Shaping a minibinder for a Brevundimonas YbjN protein

A tryptophan sits in a loop of the YbjN domain-containing protein from Brevundimonas, offering its broad ring to a partner. Nearby strands carry more aromatic side chains, along with several glutamates. This surface is the target of a 76-residue minibinder. All the structures and binding effects described here are computed, and none is measured.

Target sequence: MRRWAGWAAGVALLAGGGEAWAQTPDDKPVTTLGPAEVRALAIETGGTPGAVEHLEDNEYRMEILYPDDLWVHFEGWSCTGDGEAKRCAEFILYVWFELDSEAEALAREHEIDIAWLSDVAVGNELKVWRMDYLSGMTRGRMRGMFETFLQTVAVAREIAFPVKGGAGAGGKTATKGG

Starting binder: RRRHFRFLFRLGGKEREFSRKEFRDLIREVHDRVVAELQRKGLPHRIEGDLTDAQRKEIARISKEIYDEVLREFLQ

Structure prediction before any mutation:
């Protein structure tokens, strides 16, 4: 693998703000994140971003819907500014799964063993998250954080729900309505 | 159909629901200790390039051990 992103910096780094393909070099520093950047990252990773929910003066949350009905939650922490200008220096990505029982959630927690991803069973829920600071982050690493979180959540989801058909283990009827 | 993320945490026979601030403090403390330990061991603390299976497992083990340690402190 390899390859630092080798595009010709002189051509790709025009500051004009119109050349979209030239505007998003992976080595661009990302020291804070605002809603616009999170939406862009969500879209780039295949998600549909929802509305911004302002939790507190220094926090916001955005729900992002990914394929297969996966709702990922992004929260920005240590934010300054207001509204669309609110920018945060830390973040967390998280999901949770509702299982059939507490015993099943505990069993699945022991089966999930993923680097940099925390999982914990509480009640019948299995909670999966990843937090980081934006210090030292780049645009490419942020997209990688989203991509890797999604990949590891997909693995966790397969562990949590090993049988297709909705309700977990056991023979669901052929009726799949939903 | 979605519900709020519950900040209920459990370790050993103990459990407690955390405030949003306590949850944030827990996650920050775990993160900071994991990063420090990974750096001390020369392991990557952010996802860059390929991890060997052994590195992946060791990072996961360290993360879970530190999570348990910090949670025990927060649960008192």
């Amino acid at each position: 693998m390899r390859r630092w992103a080798g595009w010709a910096a002189g051509v790709a780094l025009l500051a004009g703000g119109g050349e979209a393909w030239a505007q998003t070099p992976d080595d661009k520093p990302v020291t804070t994140l605002g809603p616009a950047e999170v939406r862009a990252l969500a879209i780039e990773t295949g998600g549909t971003p929802g509305a911004v929910e302002h939790l507190e003066d220094n926090e916001y949350r955005m729900e992002i819907l990914y394929p297969d009905d996966l709702w990922v939650h992004f929260e920005g922490w240590s934010c300054t500014g207001d509204g669309e200008a609110k920018r945060c220096a830390e973040f967390i990505l998280y999901v949770w799964f509702e299982l059939d029982s507490e015993a099943e959630a505990l069993a699945r927690e022991h089966e999930i063993d993923i680097a940099w991803l925390s999982d914990v069973a509480v009640g019948n829920e299995l909670k999966v998250w990843r937090m980081d600071y934006l210090s030292g982050m780049t645009r490419g690493r942020m997209r990688g954080m989203f991509e890797t979180f999604l990949q590891t959540v997909a693995v966790a989801r397969e562990i949590a729900f090993p049988v297709k058909g909705g309700a977990g283990a056991g023979g669901k009827t052929a009726t799949k309505g939903g | 159909r979605r519900r709020h993320f519950r900040f209920l945490f459990r370790l050993g026979g103990k459990e407690r629901e955390f405030s949003r601030k306590e949850f944030r403090d827990l996650i920050r403390e775990v993160h900071d200790r994991v990063v420090a330990e990974l750096q001390r061991k020369g392991l990557p603390h952010r996802i860059e390039g390929d991890l060997t299976d052994a590195q992946r497992k060791e990072i996961a083990r360290i993360s879970k051990e530190i999570y348990d340690e910090v949670l025990r402190e927060f649960l008192q």

That loop tryptophan is the target's W116, and the binder surrounds it with P44, I47, L51 and I59. The binder's first helix crosses target W77, W129 and M131, while its opening loop reaches target Y94 and W96. Each variant is made from the best design so far, which we call the template.

The first variant changes R to I at position 28 and P to I at position 44. Taken together, the swaps are predicted to strongly disfavor binding. In the template, R28 on the first helix forms a hydrogen bond with target S78 and a salt bridge with E90, while the loop residue P44 rests against target W116. Isoleucine supplies neither arginine's charge nor proline's rigidity. The variant cannot be placed reliably on the target, and either swap could be responsible.

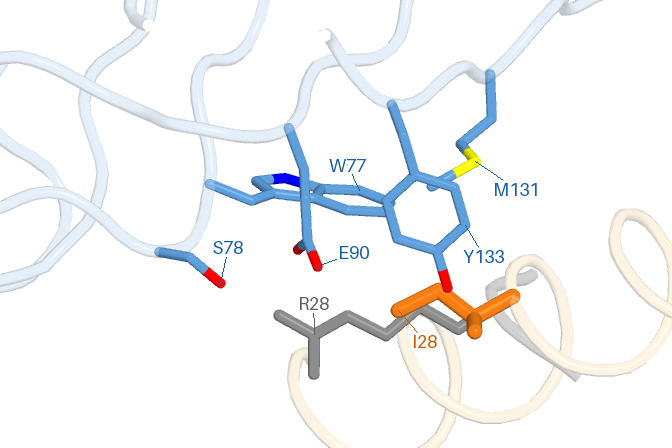
R to I at position 28, with the old side chain gray, the new one orange, and target W77, S78, E90, M131 and Y133 blue. Throughout, dashed lines are the polar contacts of just the one model drawn; the text counts only contacts that most of the models share.

Next come I to W at position 27 and H to F at position 45. Predicted affinity after these swaps is sharply reduced. Binder I27 nestles among target W77, W129 and M131, whereas H45, in a loop, only grazes the target. A tryptophan may be too bulky for the space at 27, but no trustworthy complex emerges to support that inference.

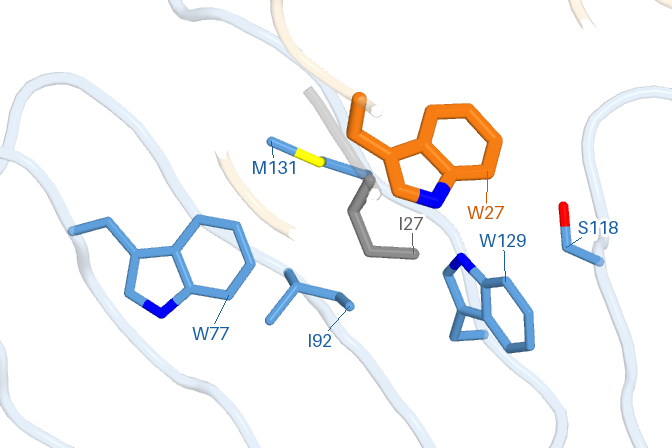
I to W at position 27, among target W77, I92, W129 and M131.

Another variant pairs H to Y at position 4 with Y to V at position 67. Per the model, this probably boosts affinity, and it becomes the template. Position 4, in the opening loop, makes only slight contact before and after. On the second helix, valine keeps the tyrosine's contact with target W129 but gives up V120. Meanwhile binder S63 gains a hydrogen bond to target S118, and binder K64 a salt bridge to target E109. Perhaps the smaller side chain lets the helix settle, though neither swap is tested alone.

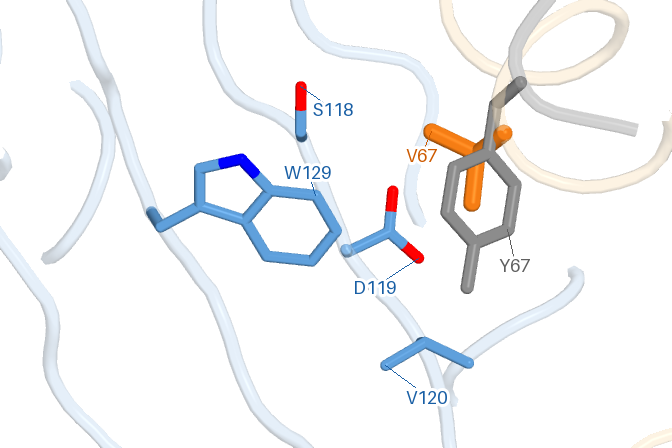
Y to V at position 67, beside target S118, D119, V120 and W129.

In the opening loop, R to F at position 3 comes with F to Q at position 5. The change seems to do little to predicted binding, so the template stays. Binder R3 loses its salt bridge to target E98, and Q5 abandons the patch of target Y94, W96 and K127. The new F3, however, takes over Y94 and W96, so one ring may be compensating for the other.

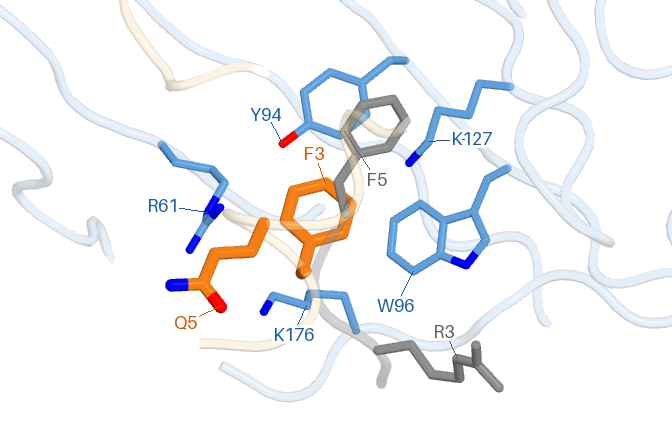
R to F at position 3 and F to Q at position 5, with the old binder laid onto the new pose near target Y94, W96 and K127.

Now take R to N at position 46 and K to T at position 64. The modelled interface is plausibly less stable. Binder R46 reaches from its loop to pair with target D132 and hydrogen-bond to the backbone of Y133 and S135. On the second helix, K64 pairs with target E109 and D119. The short, neutral replacements lose these links, and binder P44 and I47 also lose interactions with target W116. Long, positive side chains probably suit these acidic spots, but their separate contributions are unknown.

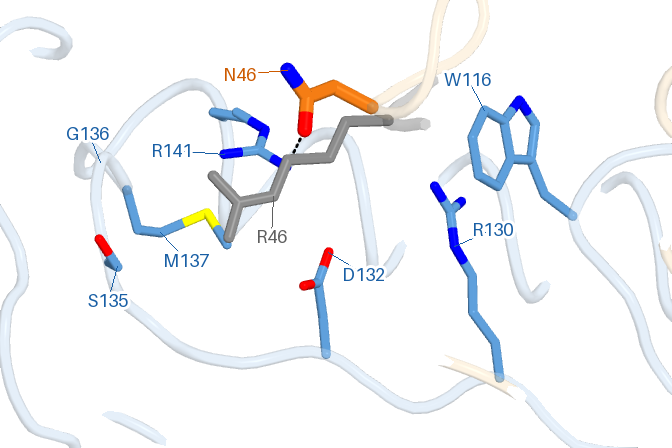
R to N at position 46, near target W116, D132, S135, M137 and R141.

The next swaps are F to M at position 5 and I to V at position 62. Next to the template, this variant is predicted to bind better, and both swaps carry forward. Methionine lies against the same target Y94, W96 and K127 as phenylalanine, while position 62, on the second helix, has no lasting target contact either way. Binder R3 gains a backbone hydrogen bond to target R61, and binder R20 no longer sits close to that positive residue. A flexible methionine may let the loop fit more comfortably, but an indirect effect of V62 is also possible.

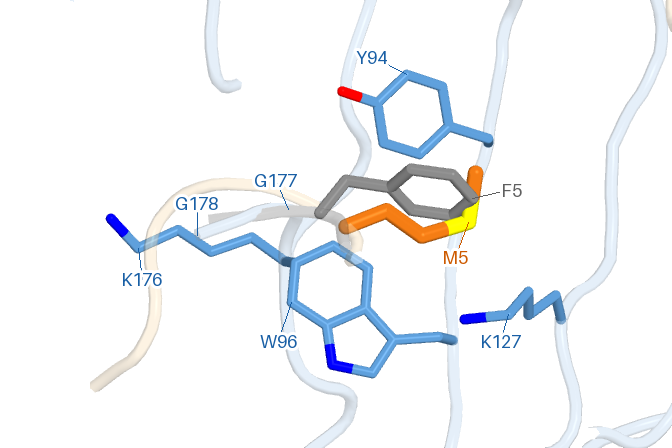
F to M at position 5, with target Y94, W96 and K127.

On the second helix, a variant changes I to F at position 59. Taken on its own, the swap appears to disfavor binding in the model. Both side chains touch target A115 and W116, but the hydrogen bonds from binder P44 to target W116 and from binder S63 to target S118 disappear. The larger ring may displace its surroundings at a cost that new hydrogen bonds from binder H45 and R46 do not repay.

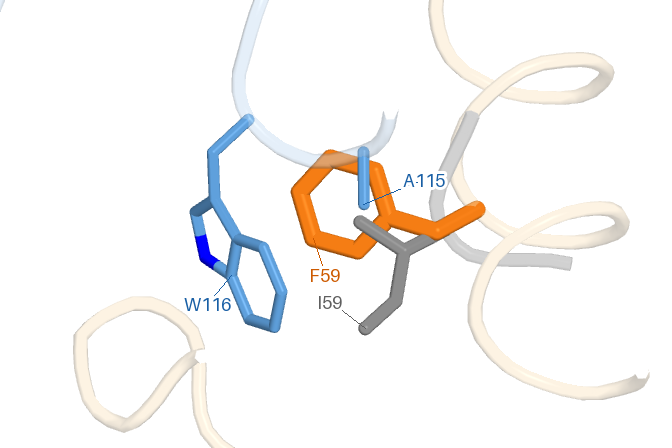
I to F at position 59, beside target A115 and W116.

Then come L to R at position 8 and L to I at position 51. Computed affinity is essentially unchanged, and neither is kept. Position 8, on a binder strand, merely brushes target V122 and K127 in both forms. In the loop, I51 meets target W116 as leucine does, which fits an exchange between similar hydrophobic side chains.

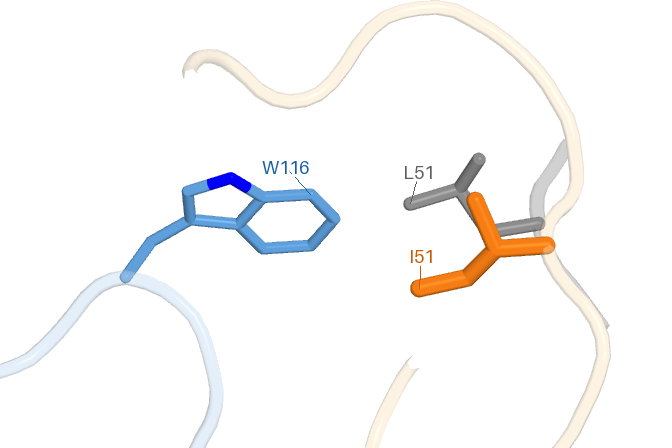
L to I at position 51, beside target W116.

Back in the opening loop, the swap is M to I at position 5. Per the model, it probably does not alter affinity, and methionine stays. Isoleucine covers the same target Y94, W96 and K127, suggesting that this patch accepts more than one hydrophobic shape.

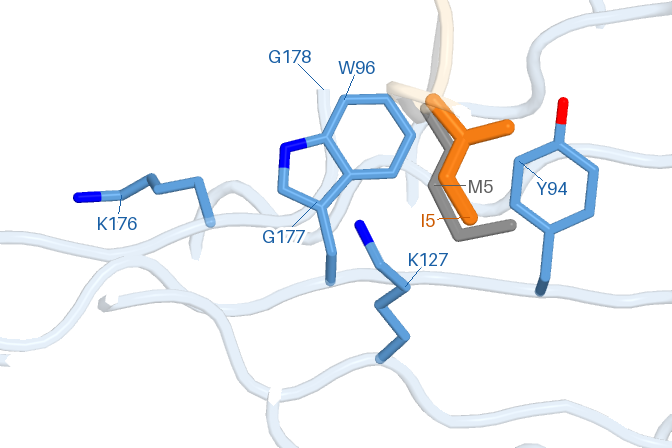
M to I at position 5, with target Y94, W96 and K127.

L to R at position 8 returns, this time with H to I at position 45. The pair seems to make no real difference to predicted binding and is not kept. Binder R8 remains at the fringe. The backbone hydrogen bond from binder H45 to target R130 is lost, so it looks dispensable here.

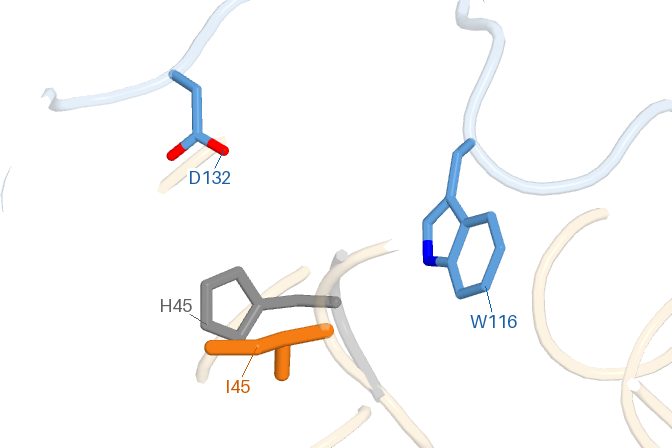
H to I at position 45, near target W116 and D132.

Another variant combines Y to L at position 4 and D to M at position 32. The computed interface is plausibly less stable. In the current template, Y4 hydrogen-bonds to target E53 and leans on R61, while D32 on the first helix hydrogen-bonds to target Y133. Neither nonpolar replacement keeps those contacts, and binder R2 and R3 lose some of theirs. The missing polar groups are a likely cause, though either position could dominate.

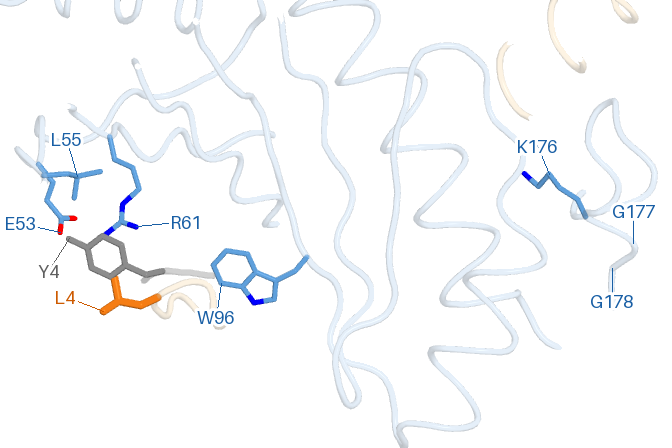
Y to L at position 4, near target E53, L55, R61 and W96.

On the first helix, the next swap is L to F at position 26. Compared with the template, this variant is expected to bind better, and it takes over as template. Leucine makes no consistent contact with the target, whereas phenylalanine reaches target W129. The added aromatic packing probably explains the gain, despite a lost salt bridge between binder R10 and target E102.

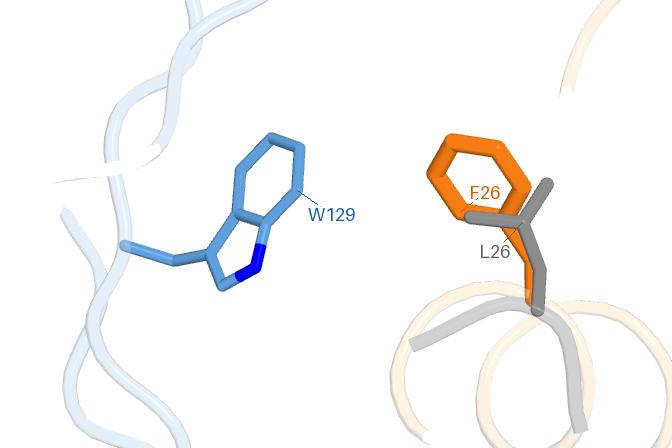
L to F at position 26, beside target W129.

Now R to K at position 20 comes with E to F at position 48. Together they appear to strongly disfavor binding in the prediction. On the first helix, lysine preserves arginine's salt bridges to target E59 and E75. In the loop, E48 only skims target W116, while F48 lies against target R141. Other contacts come and go, including a lost salt bridge from binder R3 to target E53, but none clearly explains so large a drop.

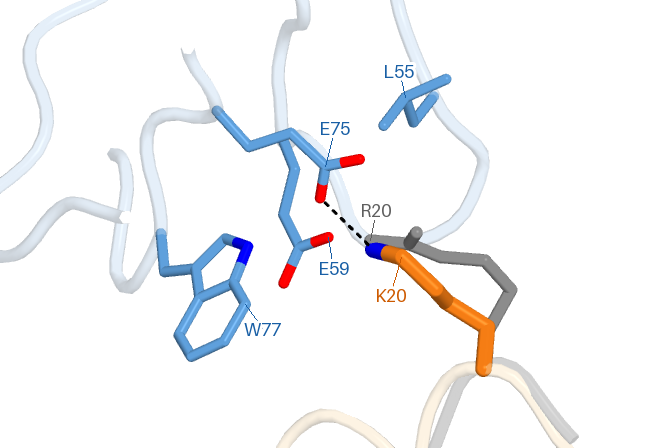
R to K at position 20, near target L55, E59, E75 and W77.

Two swaps share the first helix: F to Y at position 26 and R to Q at position 28. Predicted affinity is about the same, and the template stands. Tyrosine keeps the contact with target W129. Glutamine still rests on target W77, loses the bond to S78 and replaces the E90 salt bridge with a hydrogen bond. A positive charge at 28 therefore seems optional, at least alongside Y26.

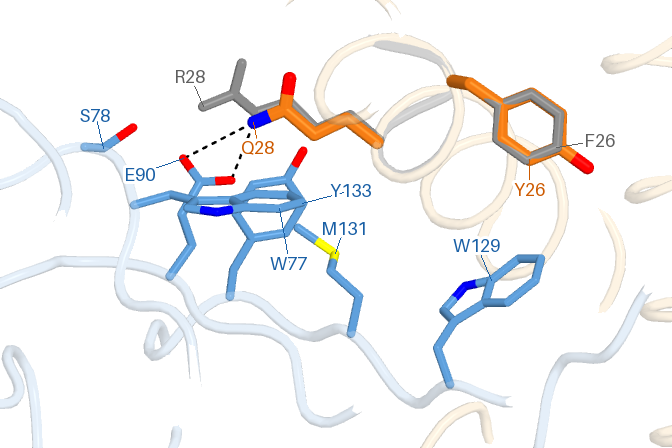
R to Q at position 28 and F to Y at position 26, with target W77, S78, E90 and W129.

On the same helix, a variant changes F to H at position 23. Per the model, this probably lowers affinity. Phenylalanine sits against target W77 and Y94, whereas histidine leaves them and hydrogen-bonds to target K127. Binder R2 also loses its hold on target W96 and E125. The new polar contact seems a poor trade for a hydrophobic ring among aromatic neighbors.

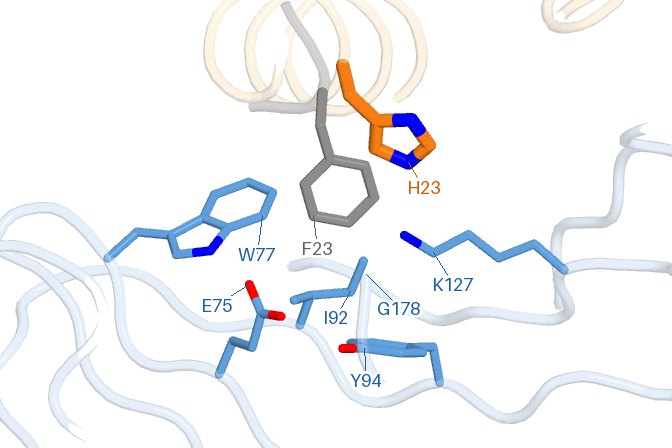
F to H at position 23, among target W77, I92, Y94 and K127.

In the opening loop, a variant changes R to K at position 6. The swap seems to do nothing to predicted binding and is not kept. Both residues hydrogen-bond to target K127 through their backbone, which probably explains why this side-chain exchange matters so little.

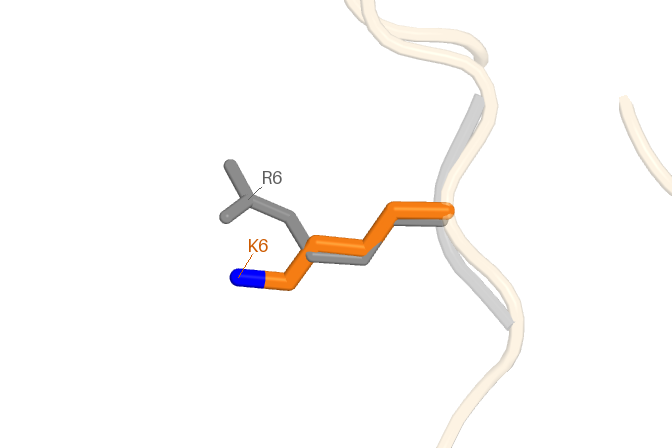
R to K at position 6, with no target residue close enough to be drawn.

The best design overall carries H to Y at position 4, F to M at 5, L to F at 26, I to V at 62 and Y to V at 67. It is predicted to bind far better than the starting binder, and its interface is modelled with confidence.

Final binder: RRRYMRFLFRLGGKEREFSRKEFRDFIREVHDRVVAELQRKGLPHRIEGDLTDAQRKEIARVSKEIVDEVLREFLQ

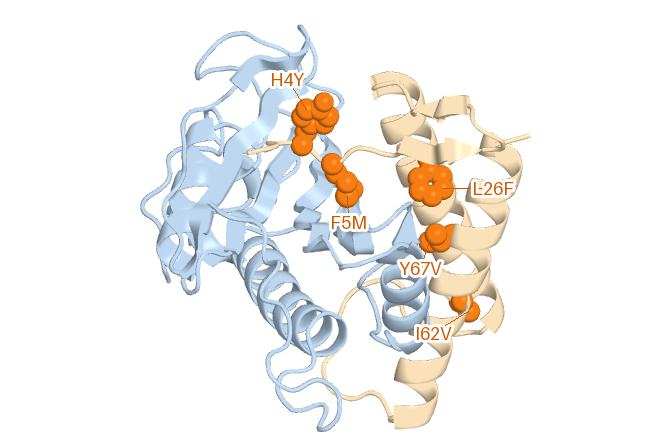
The whole final complex, with the target pale blue, the binder pale orange and the side chains that differ from the start as orange spheres.

For this target, the predictions favor hydrophobic side chains sized to fit its aromatic surface. On the binder's first helix, that means phenylalanine at 23 against target W77 and Y94, phenylalanine or tyrosine at 26 against target W129, and isoleucine at 27 touching both tryptophans. Methionine or isoleucine suits binder position 5. Around target W116, the favored designs keep proline at 44, isoleucine at 47 and 59, and leucine or isoleucine at 51. Valine at 67 belongs to a favorable pair of swaps.

Around that core, the predictions favor keeping the binder's polar partners: R20, R46 and K64 facing target acids, arginine or glutamine at 28 for target E90, and hydrogen-bonding side chains at 4 and 32. This evidence comes from paired swaps, so it is less certain for any one position. The clearest things to avoid are histidine at 23 and phenylalanine at 59. The largest predicted losses also warn against three pairs: I28 with I44, W27 with F45, and K20 with F48.